The target is a Sel1 repeat family protein from Bacteroidota, possibly a single domain of it. Its site is largely helical, combining charged patches with hydrophobic surface and an adjoining stretch of strand.

Target sequence: MKLKLLAVFFITCPLTTFGQDIVYKEITQQLLSIDESDQKYRNQIDETISRFGNNSKEAKELFKNMKTTDSLNLIQVEKILSKYGWLGAEKIGSQANTTLFMVIQHADLPAQLKYLPLMRAAVKQGNAKAASLALLEDRVALKQGKKQIYGSQVSWNMETNVSFVAPLEDPDNVDKRRAAVGLPTLADYLLEIGLDWNVEQYKKELPELEKTFFNKK

The binder is a nanobody (VHH), which starts as: EVQLVESGGGLVQAGGSLRLSCAASGFLFSAYLMGWYRQAPGKQRVVVASIKNDENPLYSNSVKGRFTISRDNAKNTVYLQMNSLKPEDTAVYYCAKPNIYSPDGDVPFYKYWGQGTQVTVSS

Backbone model:
Amino acid sequence: MKLKLLAVFFITCPLTTFGQDIVYKEITQQLLSIDESDQKYRNQIDETISRFGNNSKEAKELFKNMKTTDSLNLIQVEKILSKYGWLGAEKIGSQANTTLFMVIQHADLPAQLKYLPLMRAAVKQGNAKAASLALLEDRVALKQGKKQIYGSQVSWNMETNVSFVAPLEDPDNVDKRRAAVGLPTLADYLLEIGLDWNVEQYKKELPELEKTFFNKK
Amino acid sequence: EVQLVESGGGLVQAGGSLRLSCAASGFLFSAYLMGWYRQAPGKQRVVVASIKNDENPLYSNSVKGRFTISRDNAKNTVYLQMNSLKPEDTAVYYCAKPNIYSPDGDVPFYKYWGQGTQVTVSS
């Protein structure tokens, strides 16, 4: 009698685990394919701008294709999130886990607002990176007319070819906030993209930057 | 197929000098910012220096005044001249090509990397 109960328990347990392992493998392959498509056109941006100019038909076509691909990727990620939630790296690997975030980061504001609470919960559960959430928080804040928190968003003026740190809250303490979420210092981050960071100069520029960036009068 | 090949690493005494080279292919080299990064044992890879396509260099504070980044667009090569080397400079050094333009204001997460060249500075 007791051995028959153990057999029933083992049959149920292996089938449940085995079925989820197959599903997670398939989701992983889907997300790796989504990552490839997300990067396909992005990897062409710098060369296209250099060869044809930032106002060229070639650049406009590239951005259109990128926007179309981002929309298609969002549809797929929404289905995954709706059915399985925010799957952690222990189930789908680090690259596929990061792809969940990246597709939301590249989505429109309504989608970003819809999934931001889910990503916050995922970070608390250990299923998403705090550094990735910081990038999404910054992007949502800026799109809502608020200063960013972590300085992760750099804006590019295509007419002047000038890049600048989008309006940033409390610049003197940004590196404390960045360290708390596992981001490098703002100076090191900006160095990677050829921007010098001078917090005192930035603070002088910030009032006019806020007006221009947010279209204030 | 972006390819970045670092060379010029080696063993030197503290206070010595090395010159690293990075040969680039598979992209329009003159269009891109190039960077040098390093990874010490057990540490994260960190930026050391960058140089824009118009040859404006920037340096991390840890190497400023000691290291010089330069580029030769005709040879598709970026260089790192390392002077006054310290034991703390011991690392694998990587050349990198970041993507830096985005209509959304995205800074690219993804960079192309070389295989790296070992620099060891003995005390």

All structures and outcomes here are computed predictions, not experimental measurements. Residues are numbered sequentially along each chain, not by an antibody scheme. Each round makes several substitutions in the best binder so far, called the reference.

## Round 1

If Y32→D/G105→P/V107→S/Y110→L is made, would you expect a stronger or weaker binder?

Result: Weaker, by prediction. In CDR1, Y32 rests against target D46 and E47, whereas aspartate puts a negative charge beside D46. In CDR3, S107 gives up valine's hydrophobic contact with target V154, Y189 and I193, and L110 loses a hydrogen bond to target D35. Repulsion and lost packing may both contribute.

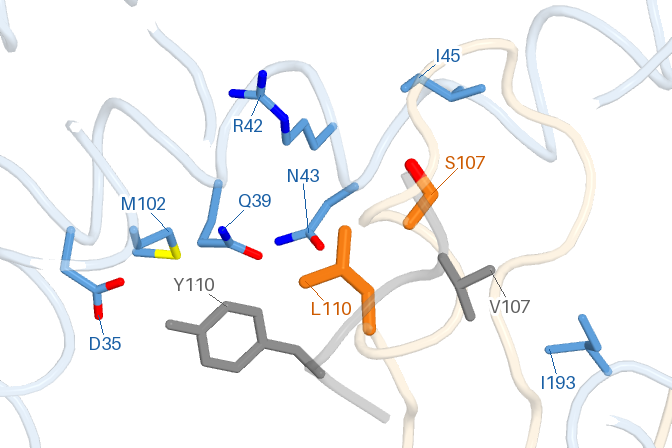
Y110→L and V107→S, with old side chains gray, new ones orange and target residues, including D35, R42 and I193, blue. Only one of the repeated predictions is pictured each time, with dashes for its possible hydrogen bonds; the discussion ignores those that don't recur across predictions.

## Round 2

True or false: A31→N/L58→V/Y101→W/Y110→T is predicted to bind less tightly than the reference.

Result: True, by a wide margin. W101 in CDR3 adds contact with target I45, I49 and M158, but the short T110 loses tyrosine's hold on target D35, Q39 and M102. Binder K52 and Y112 also lose hydrogen bonds. The extra aromatic surface apparently cannot compensate.

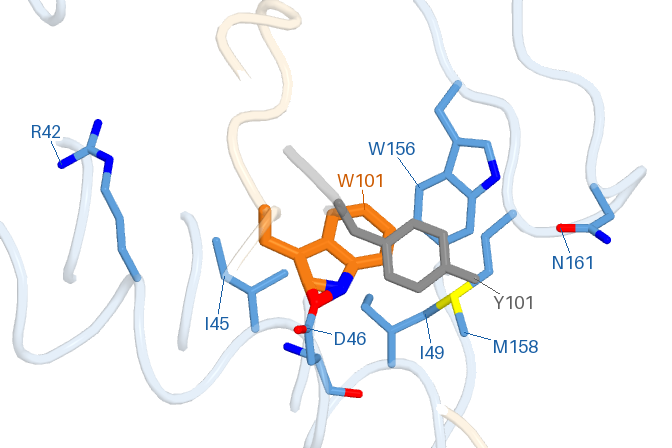
Y101→W with target I45, D46, I49, W156 and M158.

## Round 3

Does L58→V/I100→R improve or worsen predicted binding?

Result: It improves it, and both substitutions enter the reference. V58 in CDR2 covers the same target residues as leucine: L191, G194, L195 and D196. R100 in CDR3 only grazes target R42 and N43, giving up contact with I193 and a backbone hydrogen bond to D46. Binder Y101 gains target Q39, but the contacts do not readily explain the improvement.

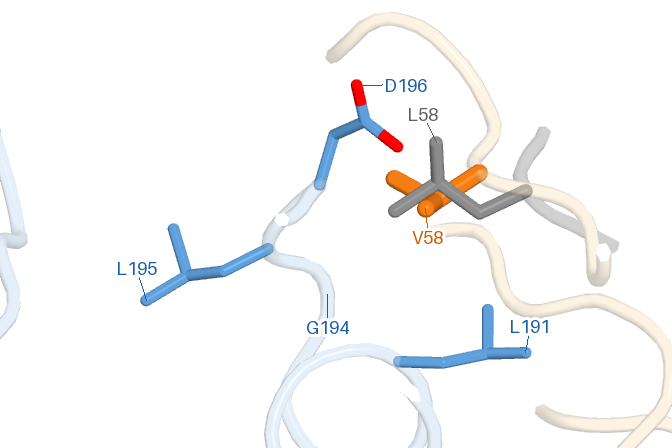
L58→V with target L191, G194, L195 and D196.

## Round 4

Would you expect P103→Y/D106→N to give a stronger or weaker binder?

Result: Neither; predicted binding is comparable, and the reference stays. These CDR3 substitutions give up proline's contact with target W156 and aspartate's bonds to target H106 and R139. The binder shifts and its Y101 settles against target I45 and D46, which may offset the losses.

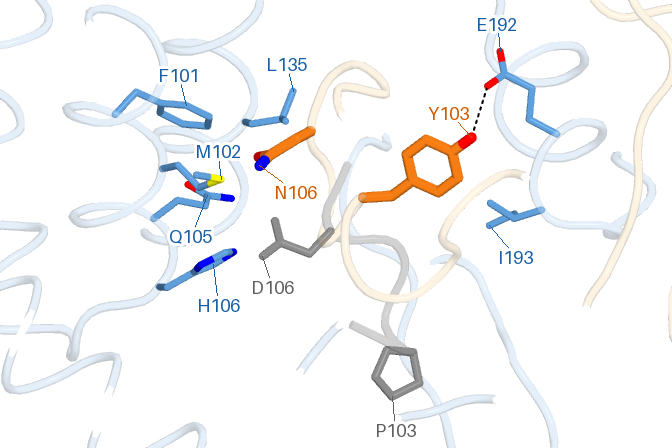
D106→N and P103→Y with target H106, L135 and I193, the old binder overlaid on the new pose.

## Round 5

True or false: L33→Y/P103→M/D104→Y/F109→L loosens modelled binding.

Result: True, greatly. Binder positions 33 and 103 keep their partners, but Y104 trades a salt bridge with target R139 for a backbone hydrogen bond and packing on target S155 and W156. L109 leaves target E192 and I193 for T98, and framework Y37 loses its hydrogen bond to target E192. A poorer grip around that glutamate is one possible cause.

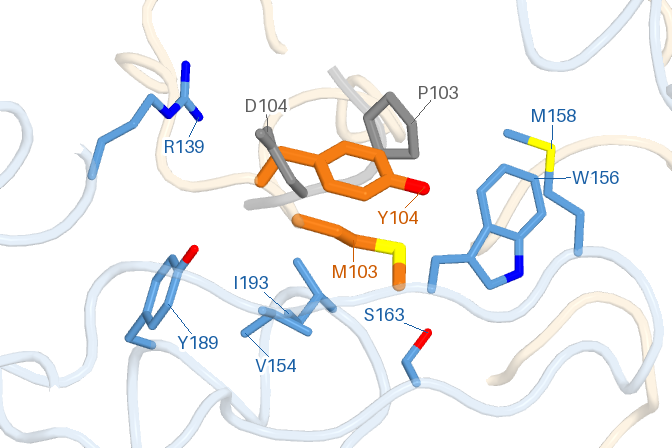
D104→Y and P103→M with target R139, V154 and W156.

## Round 6

Can you tell whether L33→Y/V58→K/D106→W/K111→Y improves or worsens computed binding?

Result: It worsens it sharply. K58 gains a salt bridge with target D196, and W106 finds new packing as the pose moves. However, CDR3 loses the salt bridges from D106 to target R139 and from K111 to target E192. Neutral aromatics may be poor replacements for that pairing, although Y33 could share the blame.

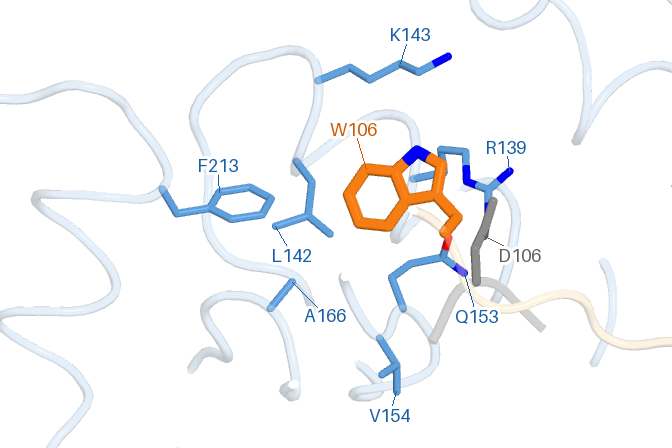
D106→W with target R139, L142, Q153 and F213, the old binder overlaid on the new pose.

## Round 7

With L33→H/D104→Y/D106→Y/F109→N, is the binder predicted to be stronger or weaker?

Result: Much weaker. Removing both CDR3 aspartates ends their salt bridges with target R139. The more polar H33 and N109 also largely abandon target I193, although Y106 reaches it. Losing charge pairing and hydrophobic cover together probably accounts for the drop.

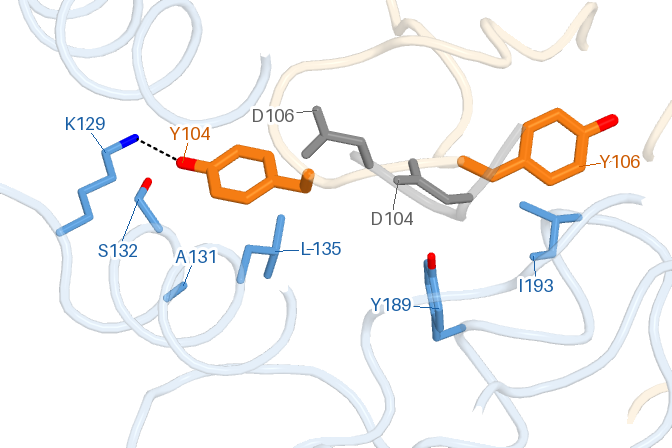
D106→Y and D104→Y with target L135, Y189 and I193, the old binder overlaid on the new pose.

## Round 8

True or false: A31→R/Y59→L is expected to bind less tightly than the reference.

Result: True, far less. Position 59 in CDR2 only brushes target L191 with either side chain. In CDR1, the small A31 sits against target E47, while arginine reaches to target S50, and binder L28 loses target E47 and R51. This suggests that the longer side chain unseats CDR1 despite its new hydrogen bond.

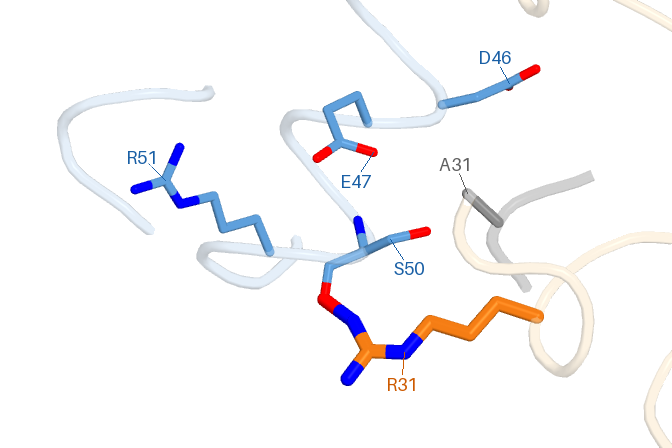
A31→R with target D46, E47, S50 and R51.

## Round 9

Does A31→R/R100→W/Y101→V/P103→F help or harm predicted binding?

Result: It harms it severely. W100 meets target R42 and F103 meets target F63 and M158, but V101 loses tyrosine's contacts with target Q39, R42 and M102. As in round 8, R31 comes with binder L28 leaving target E47 and R51, again suggesting a disturbed CDR1.

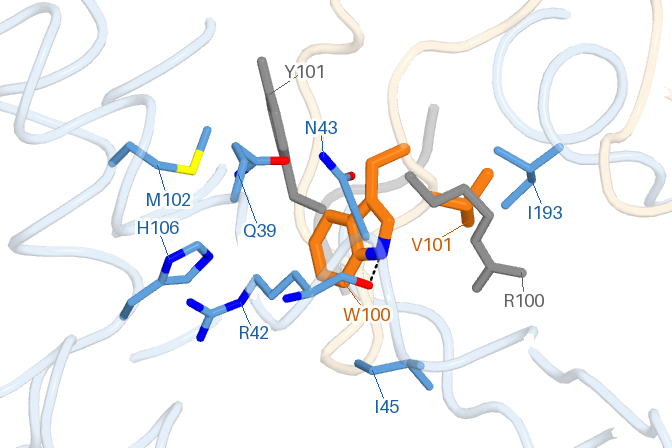
R100→W and Y101→V with target Q39, R42 and M102.

## Round 10

If P98→I/Y101→S/P103→N/D106→L is made, would you predict stronger or weaker binding?

Result: Neither; it is about level, so the reference stands. In a shifted pose, L106 exchanges aspartate's bonds to target H106 and R139 for packing on A131, S132 and L135. S101 hydrogen-bonds to target D46, and N103 to target V154 and Y189. CDR3 seems able to find an alternative fit of similar worth.

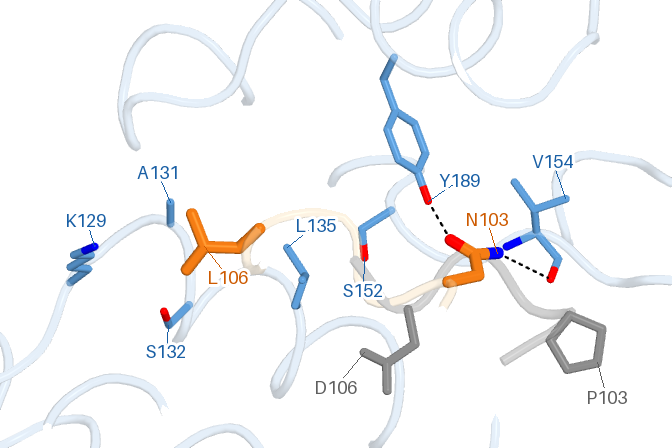
D106→L and P103→N with target A131, L135, V154 and Y189, the old binder overlaid on the new pose.

## Round 11

True or false: Y32→K/D106→T lowers predicted affinity.

Result: True. K32 forms a salt bridge with target D46 but sacrifices the ring's packing against target D46 and E47. The pose moves, and T106 has no lasting partner. Because rounds 4 and 10 tolerate losing binder D106, the missing tyrosine is a reasonable suspect, though its effect is not isolated.

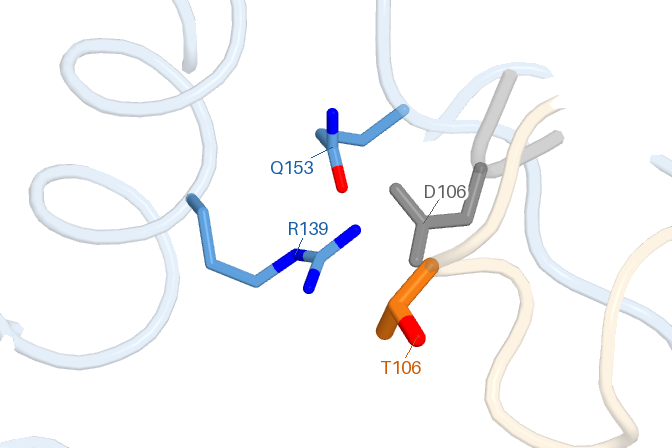
D106→T with target R139 and Q153, the old binder overlaid on the new pose.

## Round 12

Can you tell whether R100→W/F109→H improves or worsens modelled binding?

Result: Neither; it looks neutral and is not kept. H109 moves from target E192 and I193 to M102, while W100, replacing a loosely engaged arginine, covers target I193. One CDR3 aromatic may be standing in for another on this hydrophobic spot.

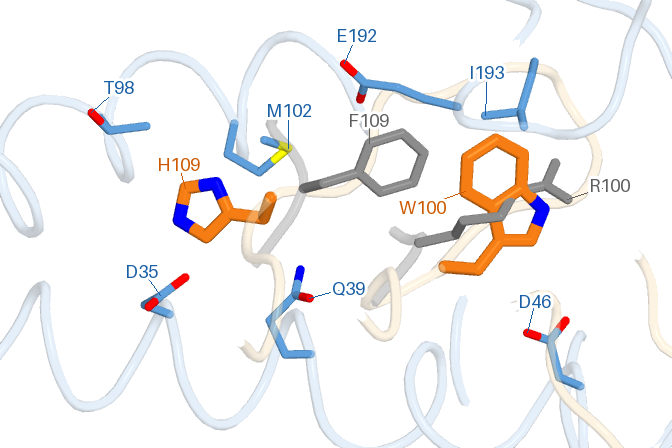
R100→W and F109→H with target M102, E192 and I193.

## Round 13

Would you expect a stronger or weaker binder from S102→W/P103→S/G105→Y/D106→E?

Result: Weaker, as modelled. W102 and Y105 add packing around target M102 and V154, respectively, but S103 loses target W156. E106 keeps the negative charge without keeping the bonds to target H106 and R139. The bulkier CDR3 may no longer place its acid suitably.

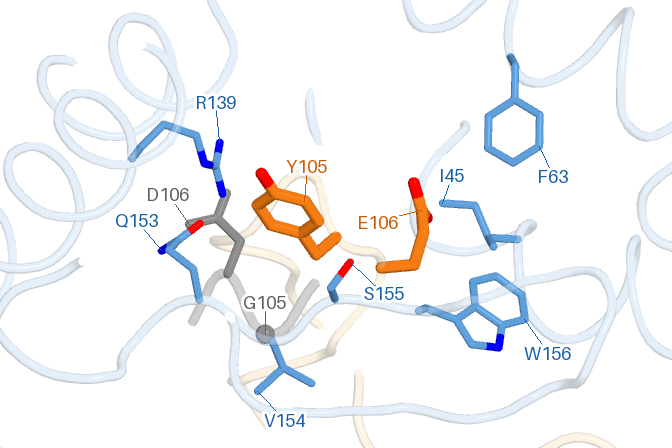
D106→E and G105→Y with target R139, Q153, V154 and S155, the old binder overlaid on the new pose.

## Round 14

True or false: D106→Q/Y110→R is predicted to bind less tightly than the reference.

Result: False; predicted binding is roughly equal, and the reference is unchanged. Q106 still hydrogen-bonds to target H106 but, being neutral, cannot form the salt bridge with target R139. R110 turns a glancing contact with target D35 into a salt bridge, so the two changes may cancel.

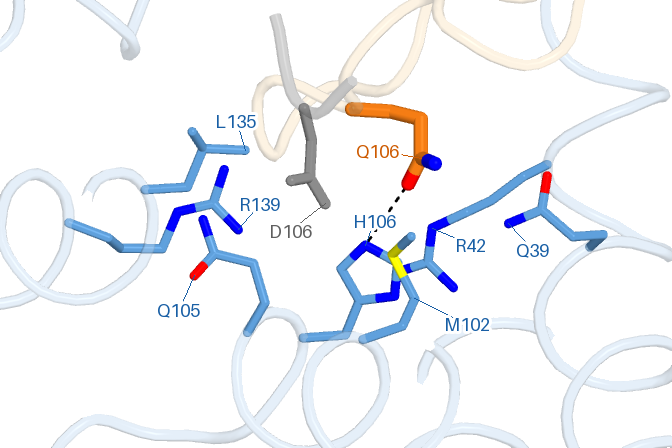
D106→Q with target M102, H106 and R139.

## Round 15

Does L28→N/A31→R/L33→R/D106→Q raise or lower computed affinity?

Result: It lowers it steeply. R31 pairs with target E47 and R33 still meets target I193, but N28 lets go of target E47 and R51. The pose shifts, and binder Y32 loses target D46. Since Q106 is tolerated in round 14, the more polar CDR1 is the likelier cause.

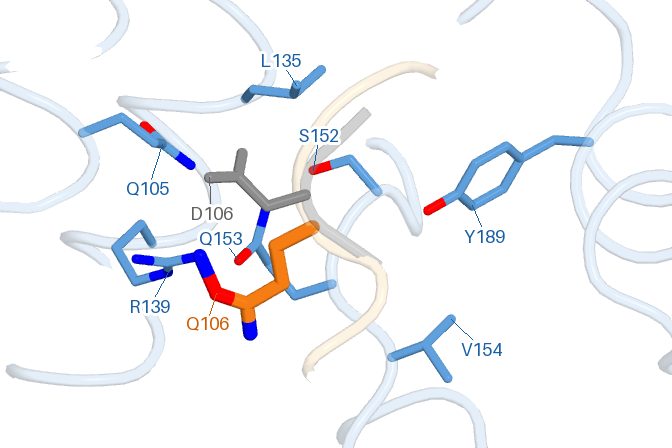
D106→Q with target L135, R139 and Q153.

## Round 16

If N53→T/P98→V/V107→L/P108→D is made, is predicted binding stronger or weaker?

Result: Stronger, and all four substitutions join the reference. In a shifted pose, L107 lies against target V154 and W156 and makes a backbone-to-backbone hydrogen bond with V154; valine instead meets target Y189. D108, replacing an unengaged proline, takes over binder D106's bonds to target H106 and R139. T53 and V98 make little or no contact. Strand pairing and a well-placed acid plausibly drive the gain, though no substitution is tested alone.

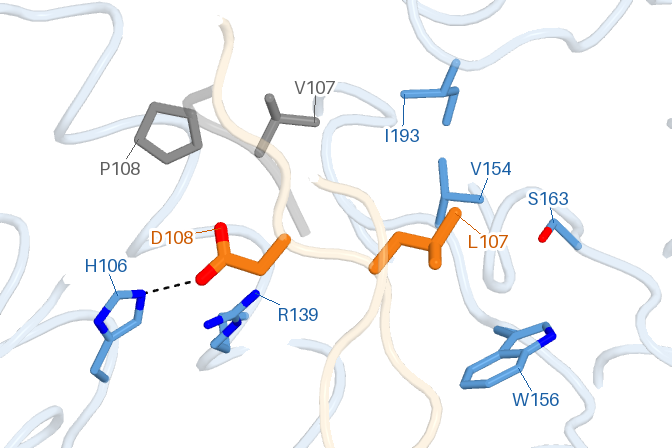
V107→L and P108→D with target H106, R139, V154 and W156, the old binder overlaid on the new pose.

## Round 17

True or false: Y101→S/S102→P weakens modelled binding relative to the new reference.

Result: False; it is about the same, and the pair is not kept. Y101's packing against target D46 and W156 disappears, and neither new residue holds a contact. Binder V58 regains target L195 and D196. As in round 10, the ring at 101 seems dispensable.

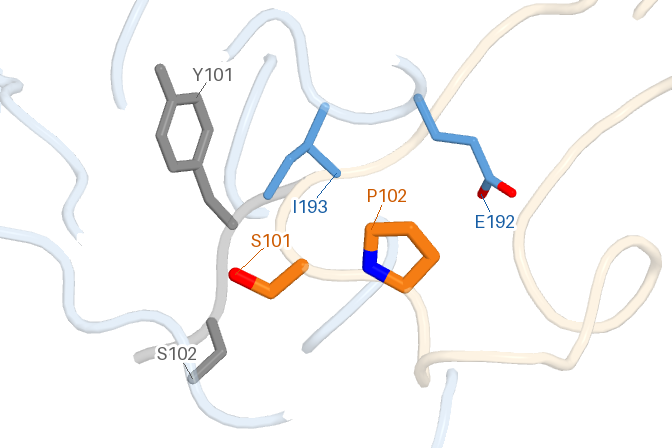
Y101→S and S102→P with target E192 and I193, the old binder overlaid on the new pose.

## Round 18

Does Y32→R/K111→H improve or worsen predicted binding?

Result: It worsens it greatly. R32 keeps a hydrogen bond to the backbone of target N43 but loses target E47. H111, probably uncharged, offers target E192 a hydrogen bond in place of lysine's salt bridge. Binder Y110 also leaves target M102 and H106 for N43. Either substitution could be responsible.

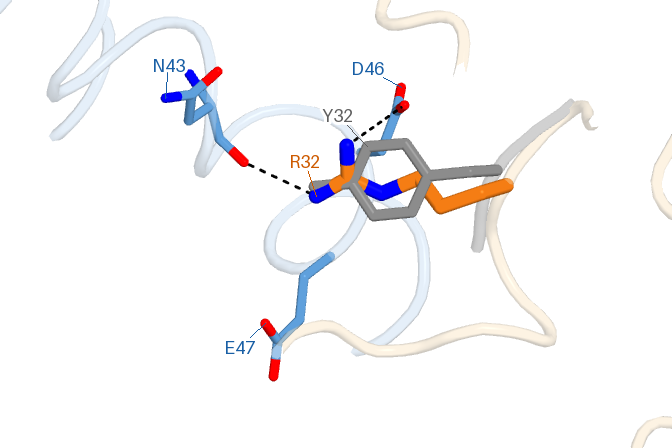
Y32→R with target N43, D46 and E47.

## What the predictions favor

The best design comes from round 16 and carries N53→T/L58→V/P98→V/I100→R/V107→L/P108→D. It is predicted to bind better than the start, with a confidently modelled interface.

Final sequence: EVQLVESGGGLVQAGGSLRLSCAASGFLFSAYLMGWYRQAPGKQRVVVASIKTDENPVYSNSVKGRFTISRDNAKNTVYLQMNSLKPEDTAVYYCAKVNRYSPDGDLDFYKYWGQGTQVTVSS

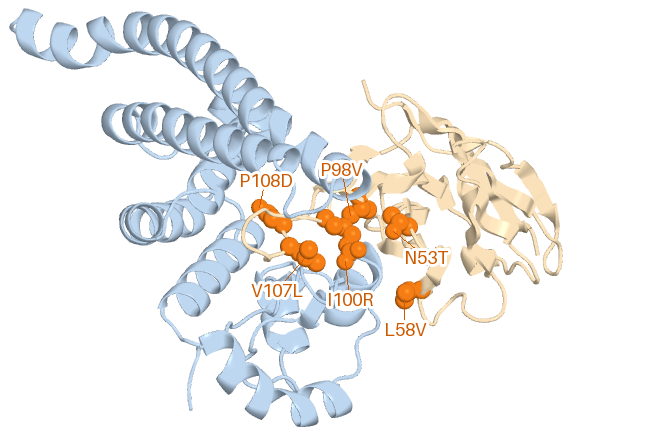
The final complex, with the target pale blue, the binder pale orange and side chains that differ from the start as orange spheres.

Because substitutions always come in groups, preferences at single positions are inferences. In CDR1, the predictions favor hydrophobic L28, small A31 and aromatic Y32 facing the target helix that bears D46, E47 and R51. Around target L191, E192 and I193, they favor nonpolar L33, V47, V58 and F109, hydrogen bonds from binder Y37 and S50, and a positive K111.

In CDR3, they favor aliphatic L107 along target V154 and W156, and an aspartate placed to reach target H106 and R139, as D108 does. Binder positions 101, 103 and 106 are more flexible, depending on what changes with them.

The predictions argue against enlarging A31 or replacing Y32, L33 or K111, since every variant that does so fares worse. A new salt bridge or a larger aromatic seldom appears to pay when it costs these established contacts.